# Mutating a nanobody against a bacterial nucleotidyl transferase domain

The starting design is a nanobody modelled with all three CDR loops against its target, a bacterial polymerase nucleotidyl transferase domain-containing protein.

Target: MMTNQAITQQIVDYFKTQPVVKVWIFGSYARGEENAQSDVDLLIQFDHSTPIGLFSFVRMHRELEERLGRKVDLVEEGTLRPAAAAAAAKDLKIIYERGA

Starting design: EVQLVESGGGVVQPGRSLRLSCAASGFPFRYYNMHWVRQAPGKGLEWIGNIYSDGTANYNPSLKSLVTISRDDSTNTLYLQMNSLRAEDTAIYYCARYGHSISRYYDNGGAEHSWGKGTLVTVSS

Predicted structure:
Amino acid sequence: MMTNQAITQQIVDYFKTQPVVKVWIFGSYARGEENAQSDVDLLIQFDHSTPIGLFSFVRMHRELEERLGRKVDLVEEGTLRPAAAAAAAKDLKIIYERGA
Amino acid sequence: EVQLVESGGGVVQPGRSLRLSCAASGFPFRYYNMHWVRQAPGKGLEWIGNIYSDGTANYNPSLKSLVTISRDDSTNTLYLQMNSLRAEDTAIYYCARYGHSISRYYDNGGAEHSWGKGTLVTVSS
Repeated sequence: MMTNQAITQQIVDYFKTQPVVKVWIFGSYARGEENAQSDVDLLIQFDHSTPIGLFSFVRMHRELEERLGRKVDLVEEGTLRPAAAAAAAKDLKIIYERGA
Repeated sequence: EVQLVESGGGVVQPGRSLRLSCAASGFPFRYYNMHWVRQAPGKGLEWIGNIYSDGTANYNPSLKSLVTISRDDSTNTLYLQMNSLRAEDTAIYYCARYGHSISRYYDNGGAEHSWGKGTLVTVSS
């Protein structure tokens, strides 16, 4: 089982190759409360230099799960229902930003 | 109830500028990725751009030099500034709340999609 730091580095390495400009982690991993069954919860912003279609998004999600060996919740910033958005906002941590 | 109401459309001469507004209500606007999309007569939907909650805006490359998207979270209003309007910019302009999501716990996107009824812009000499 990968450590939180190892999982974070794998996420960063993956998104460096993608049309993504910013990634946050939230949920149990952001709070340091994760266990072996915990999902990895990610919030992202795209660069939109090219259209982001359903196929591209599904591929990204599958590749992340394969790389991490964990279930991944992958969410574009600004898509969650209000209650979920408010909950996520409490523990968001930026883990990747292009050009930073 | 989520509501998105576009305004500011009308008939304008080529070369002029126009600012469209989208009044949002029924949701905490400041947290949402917002989009402008347009549909010219007899054409499909064309994405104009988006603006994320932190103010980062992205644009359709073919329109980038002609448009600016901004938001005012204190008034829950989304704006589209269009410059140097051309006849091909004649369209119904929509603001929208949508994005991508795959999540076991946070819904797969569909429930968070909302569109306004649009505002017509006619560019005519």

Numbering runs sequentially along each chain, without an antibody scheme. CDR1 sits by target G78 and P82, while CDR2 meets target H48, E76 and E77. CDR3 pairs with the backbone at target L74 and E76 and reaches the helix carrying F57. All structures and outcomes come from computation, with no experimental measurement.

Mutations are always in the binder. Each design is made from, and compared with, the best so far, called the reference.

## 1. N58D/D107W

N58 rests on target H48, and D107 forms a salt bridge with target R81. What do aspartate and tryptophan do here?

Prediction: The design ranks worse. Its pose is too uncertain to read, though losing the charge pair may contribute.

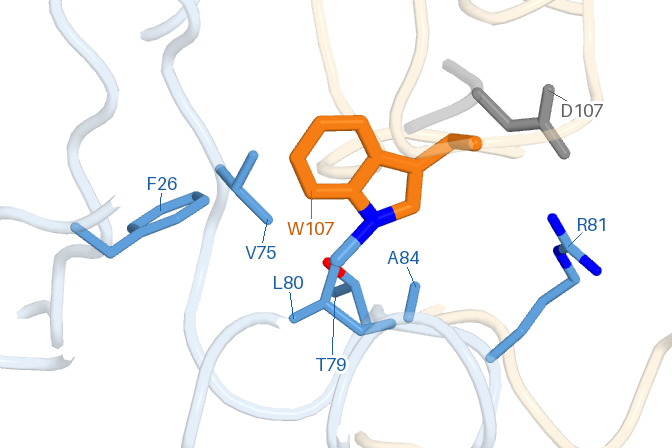
D107W near target L80 and R81, with the old side chain gray, the new one orange and target residues blue. Here and below, any dashes link polar atoms that lie close in one sampled model; the description keeps to bonds found in a majority of the models.

## 2. S53T/H100F

S53 hydrogen-bonds to target E77. H100 touches target I52 and F57 and hydrogen-bonds to I52 and E76. How do less polar replacements fare?

Prediction: The calculation strongly favors the pair, which becomes the reference. F100 gives up the side-chain hydrogen bonds but adds target G53 and L54, while T53 keeps its bonds and fits closer against E77. Better nonpolar packing is the likely gain, from either mutation or both.

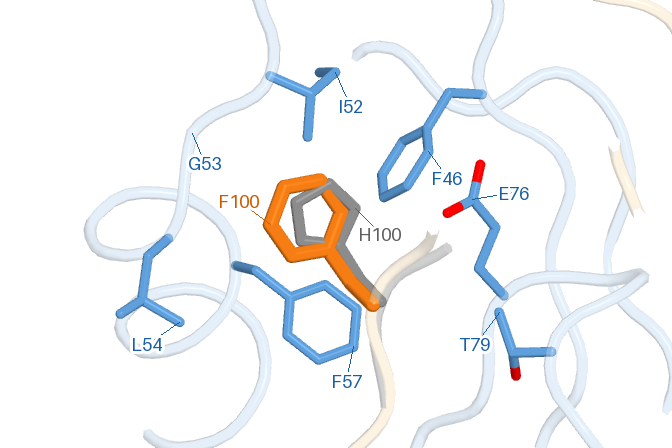
H100F among target I52, G53, L54 and F57.

## 3. R104N/D107E

R104 and D107 form salt bridges with target D39 and R81, respectively. What follows from neutralizing one and lengthening the other?

Prediction: Predicted binding is essentially unchanged, and the reference stays. N104 hydrogen-bonds to D39 and E107 keeps the bridge, suggesting that similar polar contacts suffice.

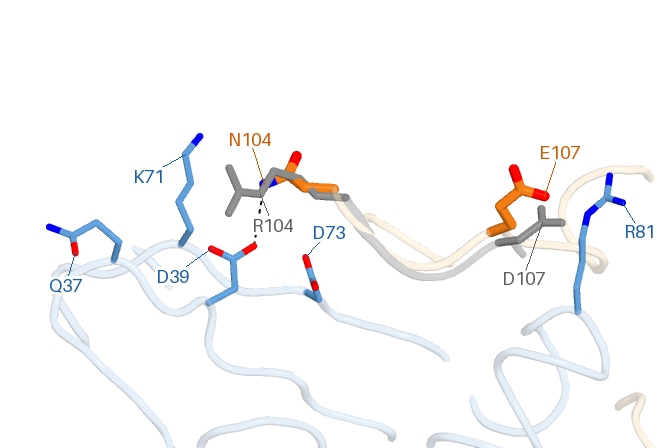
R104N/D107E with target D39, D73 and R81.

## 4. F100Y/R104K/G110L

F100 lies against target I52, G53, L54 and F57, R104 pairs with target D39, and G110 grazes target T79. How does this combination compare?

Prediction: It ranks better, and all three mutations carry forward. Y100 keeps the ring contacts and adds a hydrogen bond to the I52 backbone. K104 loses the salt bridge, and L110 just reaches L54. The tyrosine hydroxyl plausibly helps, although its effect is not isolated.

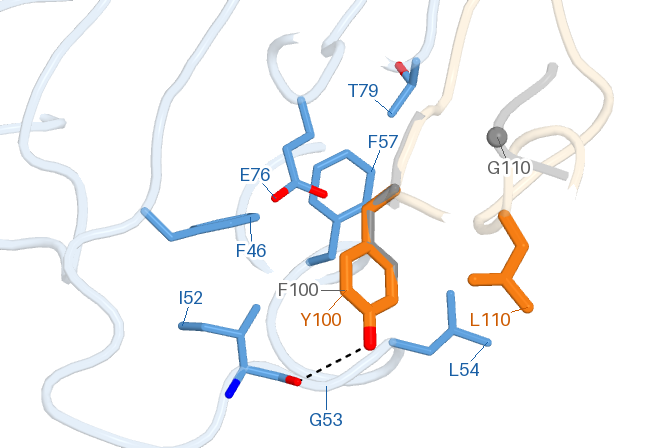
F100Y/G110L near target I52, L54, F57 and T79.

## 5. T53S/Y100H

T53 sits against target E77, and Y100 covers the target patch around L54. What happens when the starting residues return?

Prediction: Predicted binding is greatly reduced. H100 regains a hydrogen bond to target E76 but loses G53 and L54, and S53 keeps only its hydrogen bonds. Packing seems to outweigh the extra polar contact.

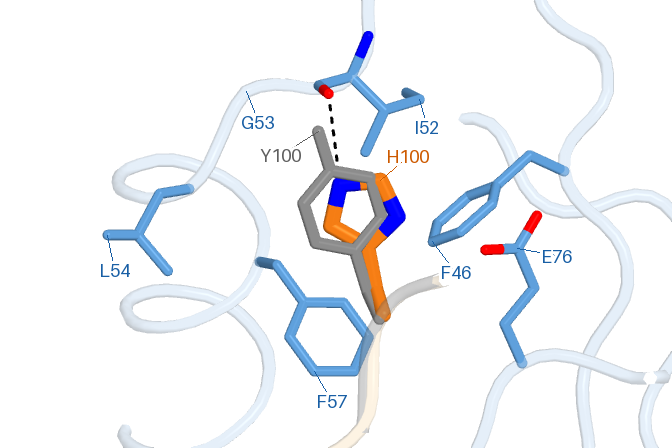
Y100H beside target I52, L54, F57 and E76.

## 6. G99V/E112F

G99 brushes target E76 and T79, while E112 forms a salt bridge with target R81. What is the effect of two hydrophobic side chains?

Prediction: The design is strongly disfavored, and no reliable pose emerges. Valine may crowd the target strand, and phenylalanine cannot supply the charge pair.

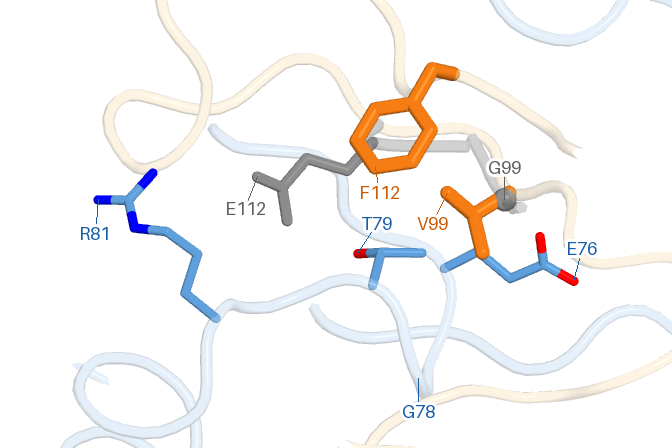
G99V/E112F near target E76, T79 and R81.

## 7. Y100H/S101A

Y100 spans target I52, G53, L54 and F57, and S101 lightly contacts target V75 and its surroundings. How do histidine and alanine compare?

Prediction: They rank far worse. A101 settles against V75, but H100 again loses G53 and L54. Since T53 is retained here, the result points further toward the importance of the larger ring.

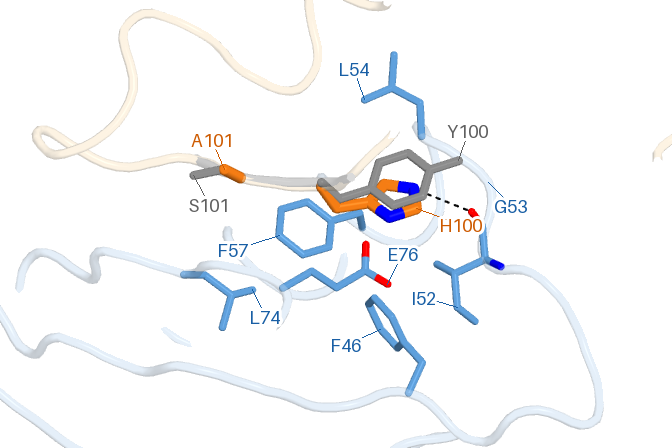
Y100H/S101A with target L54, F57, L74 and E76.

## 8. Y52W/Y59N

Binder Y52 touches target Q45 and E77 and hydrogen-bonds to target F46, H48 and E76. Y59 skims H48. What comes of replacing both tyrosines?

Prediction: Predicted binding falls sharply. The pose shifts, W52 lies against target F46, H48 and I52, and CDR1 loses contacts with target P82 and A85. Tryptophan probably cannot reproduce the hydroxyl's bonding network.

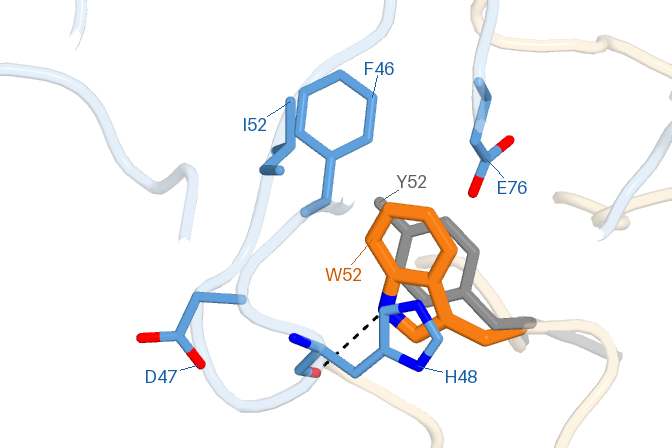
Y52W near target F46, H48 and E76, with the old binder laid onto the new pose.

## 9. Y32F/S103T

Y32 leans on target P82, and S103 on target D73. Does removing a hydroxyl and adding a methyl matter?

Prediction: Predicted binding is improved, making this the reference. F32 only grazes P82, T103 stays on D73, and Y100 gains target F46, while Y105 and Y106 lose contacts. These changes do not clearly explain the gain.

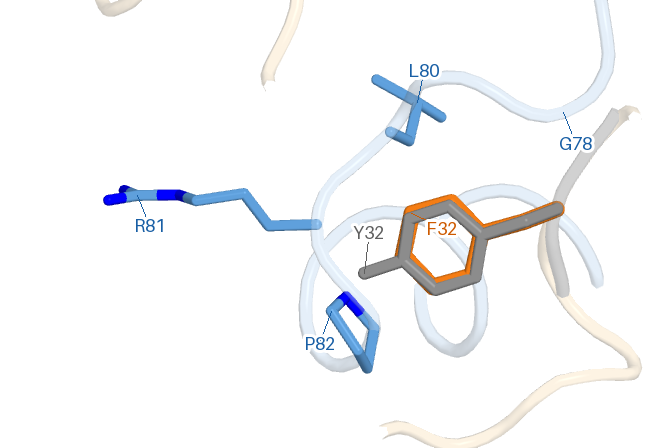
Y32F beside target G78, L80 and P82.

## 10. T53N/N108G/L110G

T53 hydrogen-bonds to target E77, N108 brushes target L54 and V58, and L110 rests on L54. How do an asparagine and two glycines fare?

Prediction: The calculation strongly disfavors them. N53 touches E77 without the hydrogen bonds, and neither glycine holds a target contact. Lost bonds, lost packing and a looser CDR3 could all contribute.

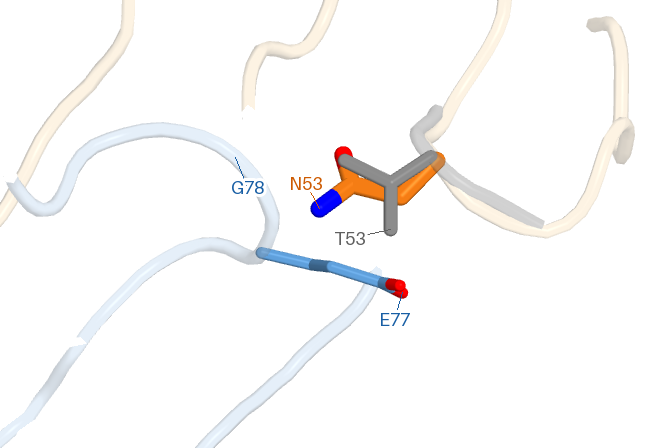
T53N with target E77 and G78.

## 11. D54Q/G99H/Y105D

Binder D54 hydrogen-bonds to target Q45, close to the like charge of target E77. G99 skims target E76 and T79, and Y105 lies on target R81. What results from changing all three?

Prediction: The design ranks far worse and cannot be placed with confidence. As in design 6, a side chain at position 99 may lack room, but the other mutations could be responsible.

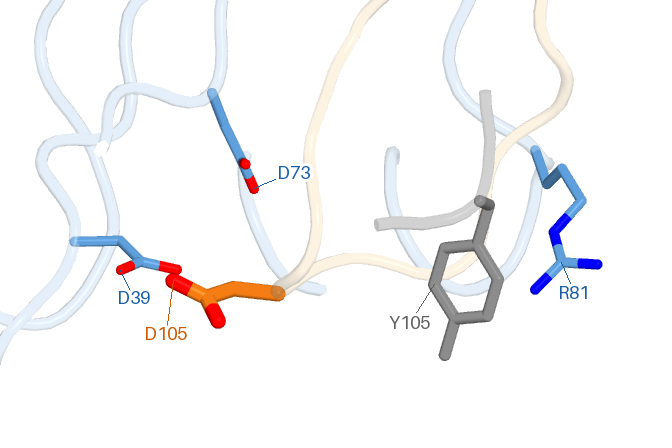
Y105D near target D39, D73 and R81, with the variant laid onto the earlier design's pose.

## 12. N58H/I102T

N58 contacts target H48, while I102 nestles against target F57, V58 and H61. What do histidine and threonine bring?

Prediction: Predicted binding is much reduced. H58 still meets H48. T102 adds hydrogen bonds to target D73 and L74 but loses V58, and binder N33 loses its bond to target E76. The helix face likely prefers a larger nonpolar partner.

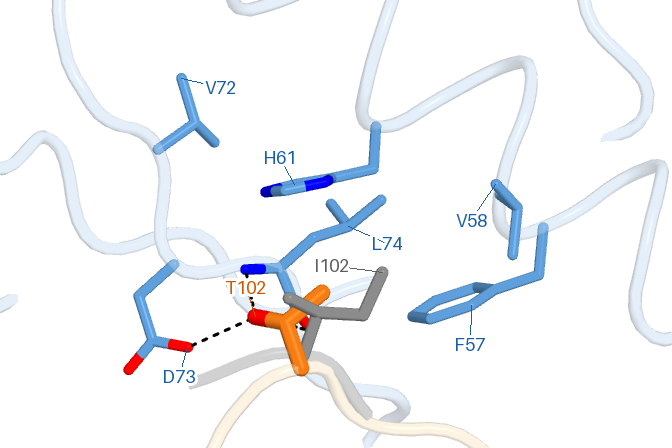
I102T among target F57, V58, H61 and D73.

## 13. F32Y/Y98F/Y100H

F32 lightly meets target G78, L80 and P82, Y98 has no consistent target contact, and Y100 fills the patch including target F46 and L54. How does this exchange of rings rank?

Prediction: It ranks far worse, with no dependable pose. That agrees with the other Y100H designs, though the cause cannot be separated here.

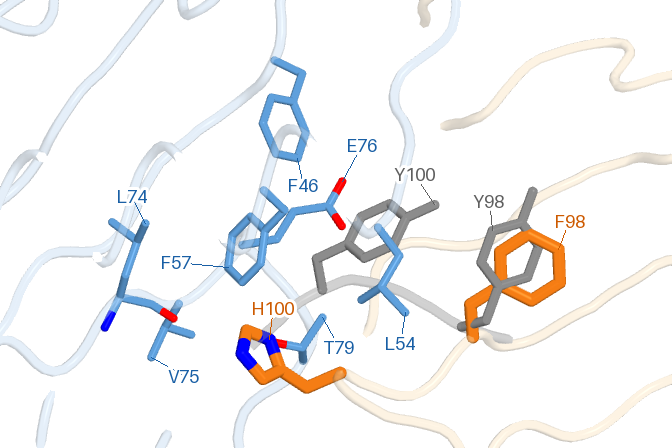
Y98F/Y100H near target F46, F57 and E76, with the variant laid onto the earlier design's pose.

## 14. Y31S/Y106F/L110F

Y31 covers target P82 and A85, Y106 grazes target T79 and R81, and L110 touches target L54. What do a serine and two phenylalanines change?

Prediction: The set is heavily disfavored by the calculation. S31 loses P82 and A85, whereas F106 remains peripheral and F110 keeps L54. Removing the ring at position 31 is the likeliest cost.

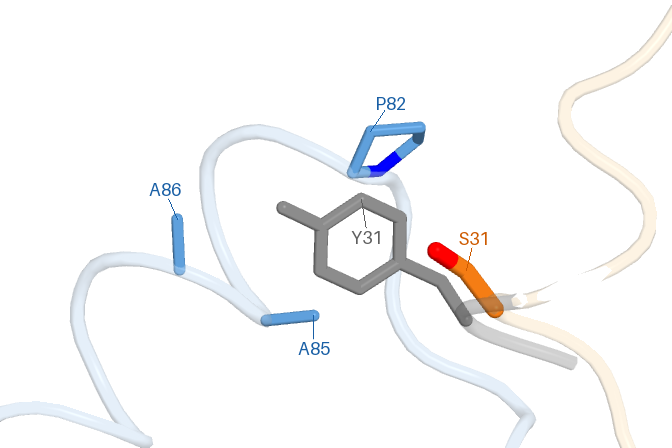
Y31S beside target P82, A85 and A86.

## 15. D54E/G109A

Binder D54 bonds to target Q45 near the acidic E77, and G109 brushes target L54 and F57. What does one more carbon at each position do?

Prediction: The design ranks worse. E54 keeps the bond and avoids the nearby charge, while A109 makes only faint contacts. Binder L110 loses target L54, but K104 gains a salt bridge with target D39, so the contacts give no clear explanation.

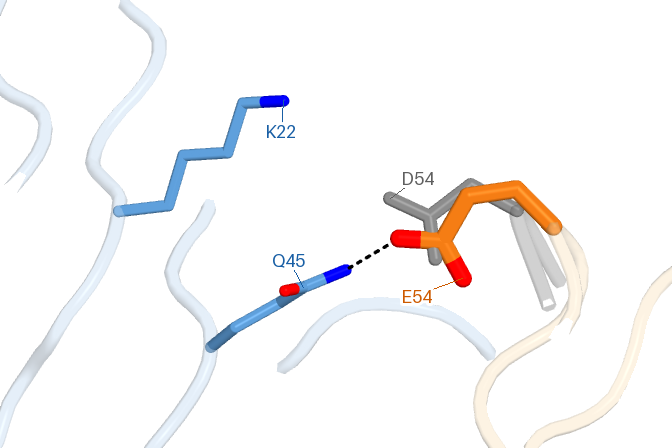
D54E with target K22 and Q45.

## 16. Y59L/I102H

Y59 just reaches target H48, and I102 sits against target F57, V58 and H61. How do leucine and histidine perform?

Prediction: Predicted binding drops steeply. L59 has no stable target contact, H102 loses V58, and L110 slips off target L54. As with threonine, a polar residue at position 102 probably suits this helix poorly.

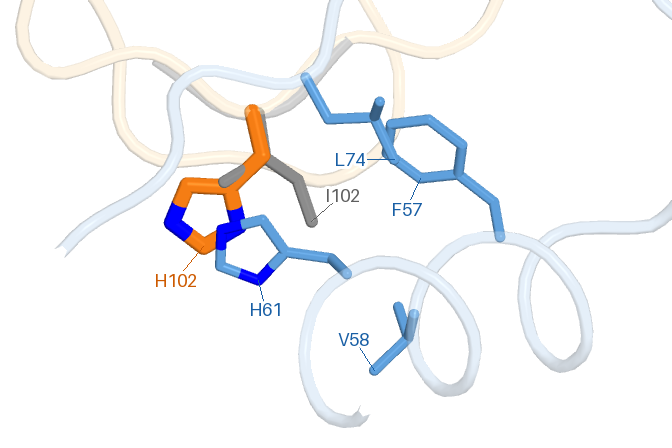
I102H among target F57, V58, H61 and L74.

## What the target wants

Design 9 is the best overall and ranks far better than the start, with a confidently predicted interface. It carries Y32F/S53T/H100Y/S103T/R104K/G110L.

Final design: EVQLVESGGGVVQPGRSLRLSCAASGFPFRYFNMHWVRQAPGKGLEWIGNIYTDGTANYNPSLKSLVTISRDDSTNTLYLQMNSLRAEDTAIYYCARYGYSITKYYDNGLAEHSWGKGTLVTVSS

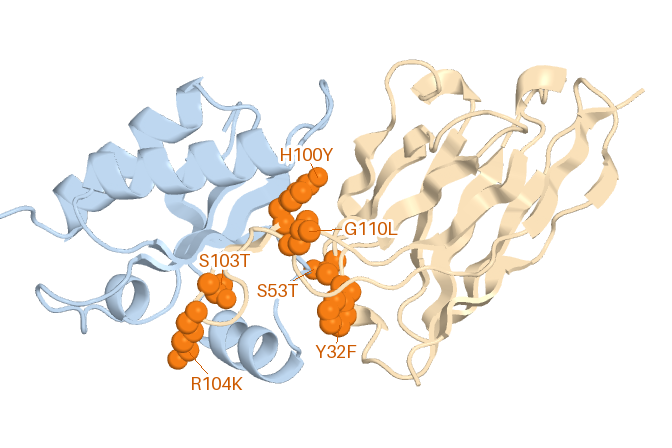
The final complex, with the target pale blue, the binder pale orange and side chains that differ from the start as orange spheres.

Because mutations come in groups, preferences at single positions are inferences. In CDR3, the predictions favor tyrosine or phenylalanine at 100, over target I52, G53, L54 and F57, and nonpolar isoleucine at 102, against target F57, V58 and H61. Both positions also pair with the target strand through their backbone.

Elsewhere in the binder, the predictions favor Y52 for its hydrogen-bond network, a small hydroxyl-bearing threonine at 53 against target E77, and an aromatic ring at 31 over target P82 and A85. Positions 104 and 107 appear to tolerate similar polar residues.

The calculations argue against histidine at 100, polar residues at 102, tryptophan at 52 and bulk in place of G99. On this target, extra hydrogen bonds are not expected to repay the loss of central nonpolar packing.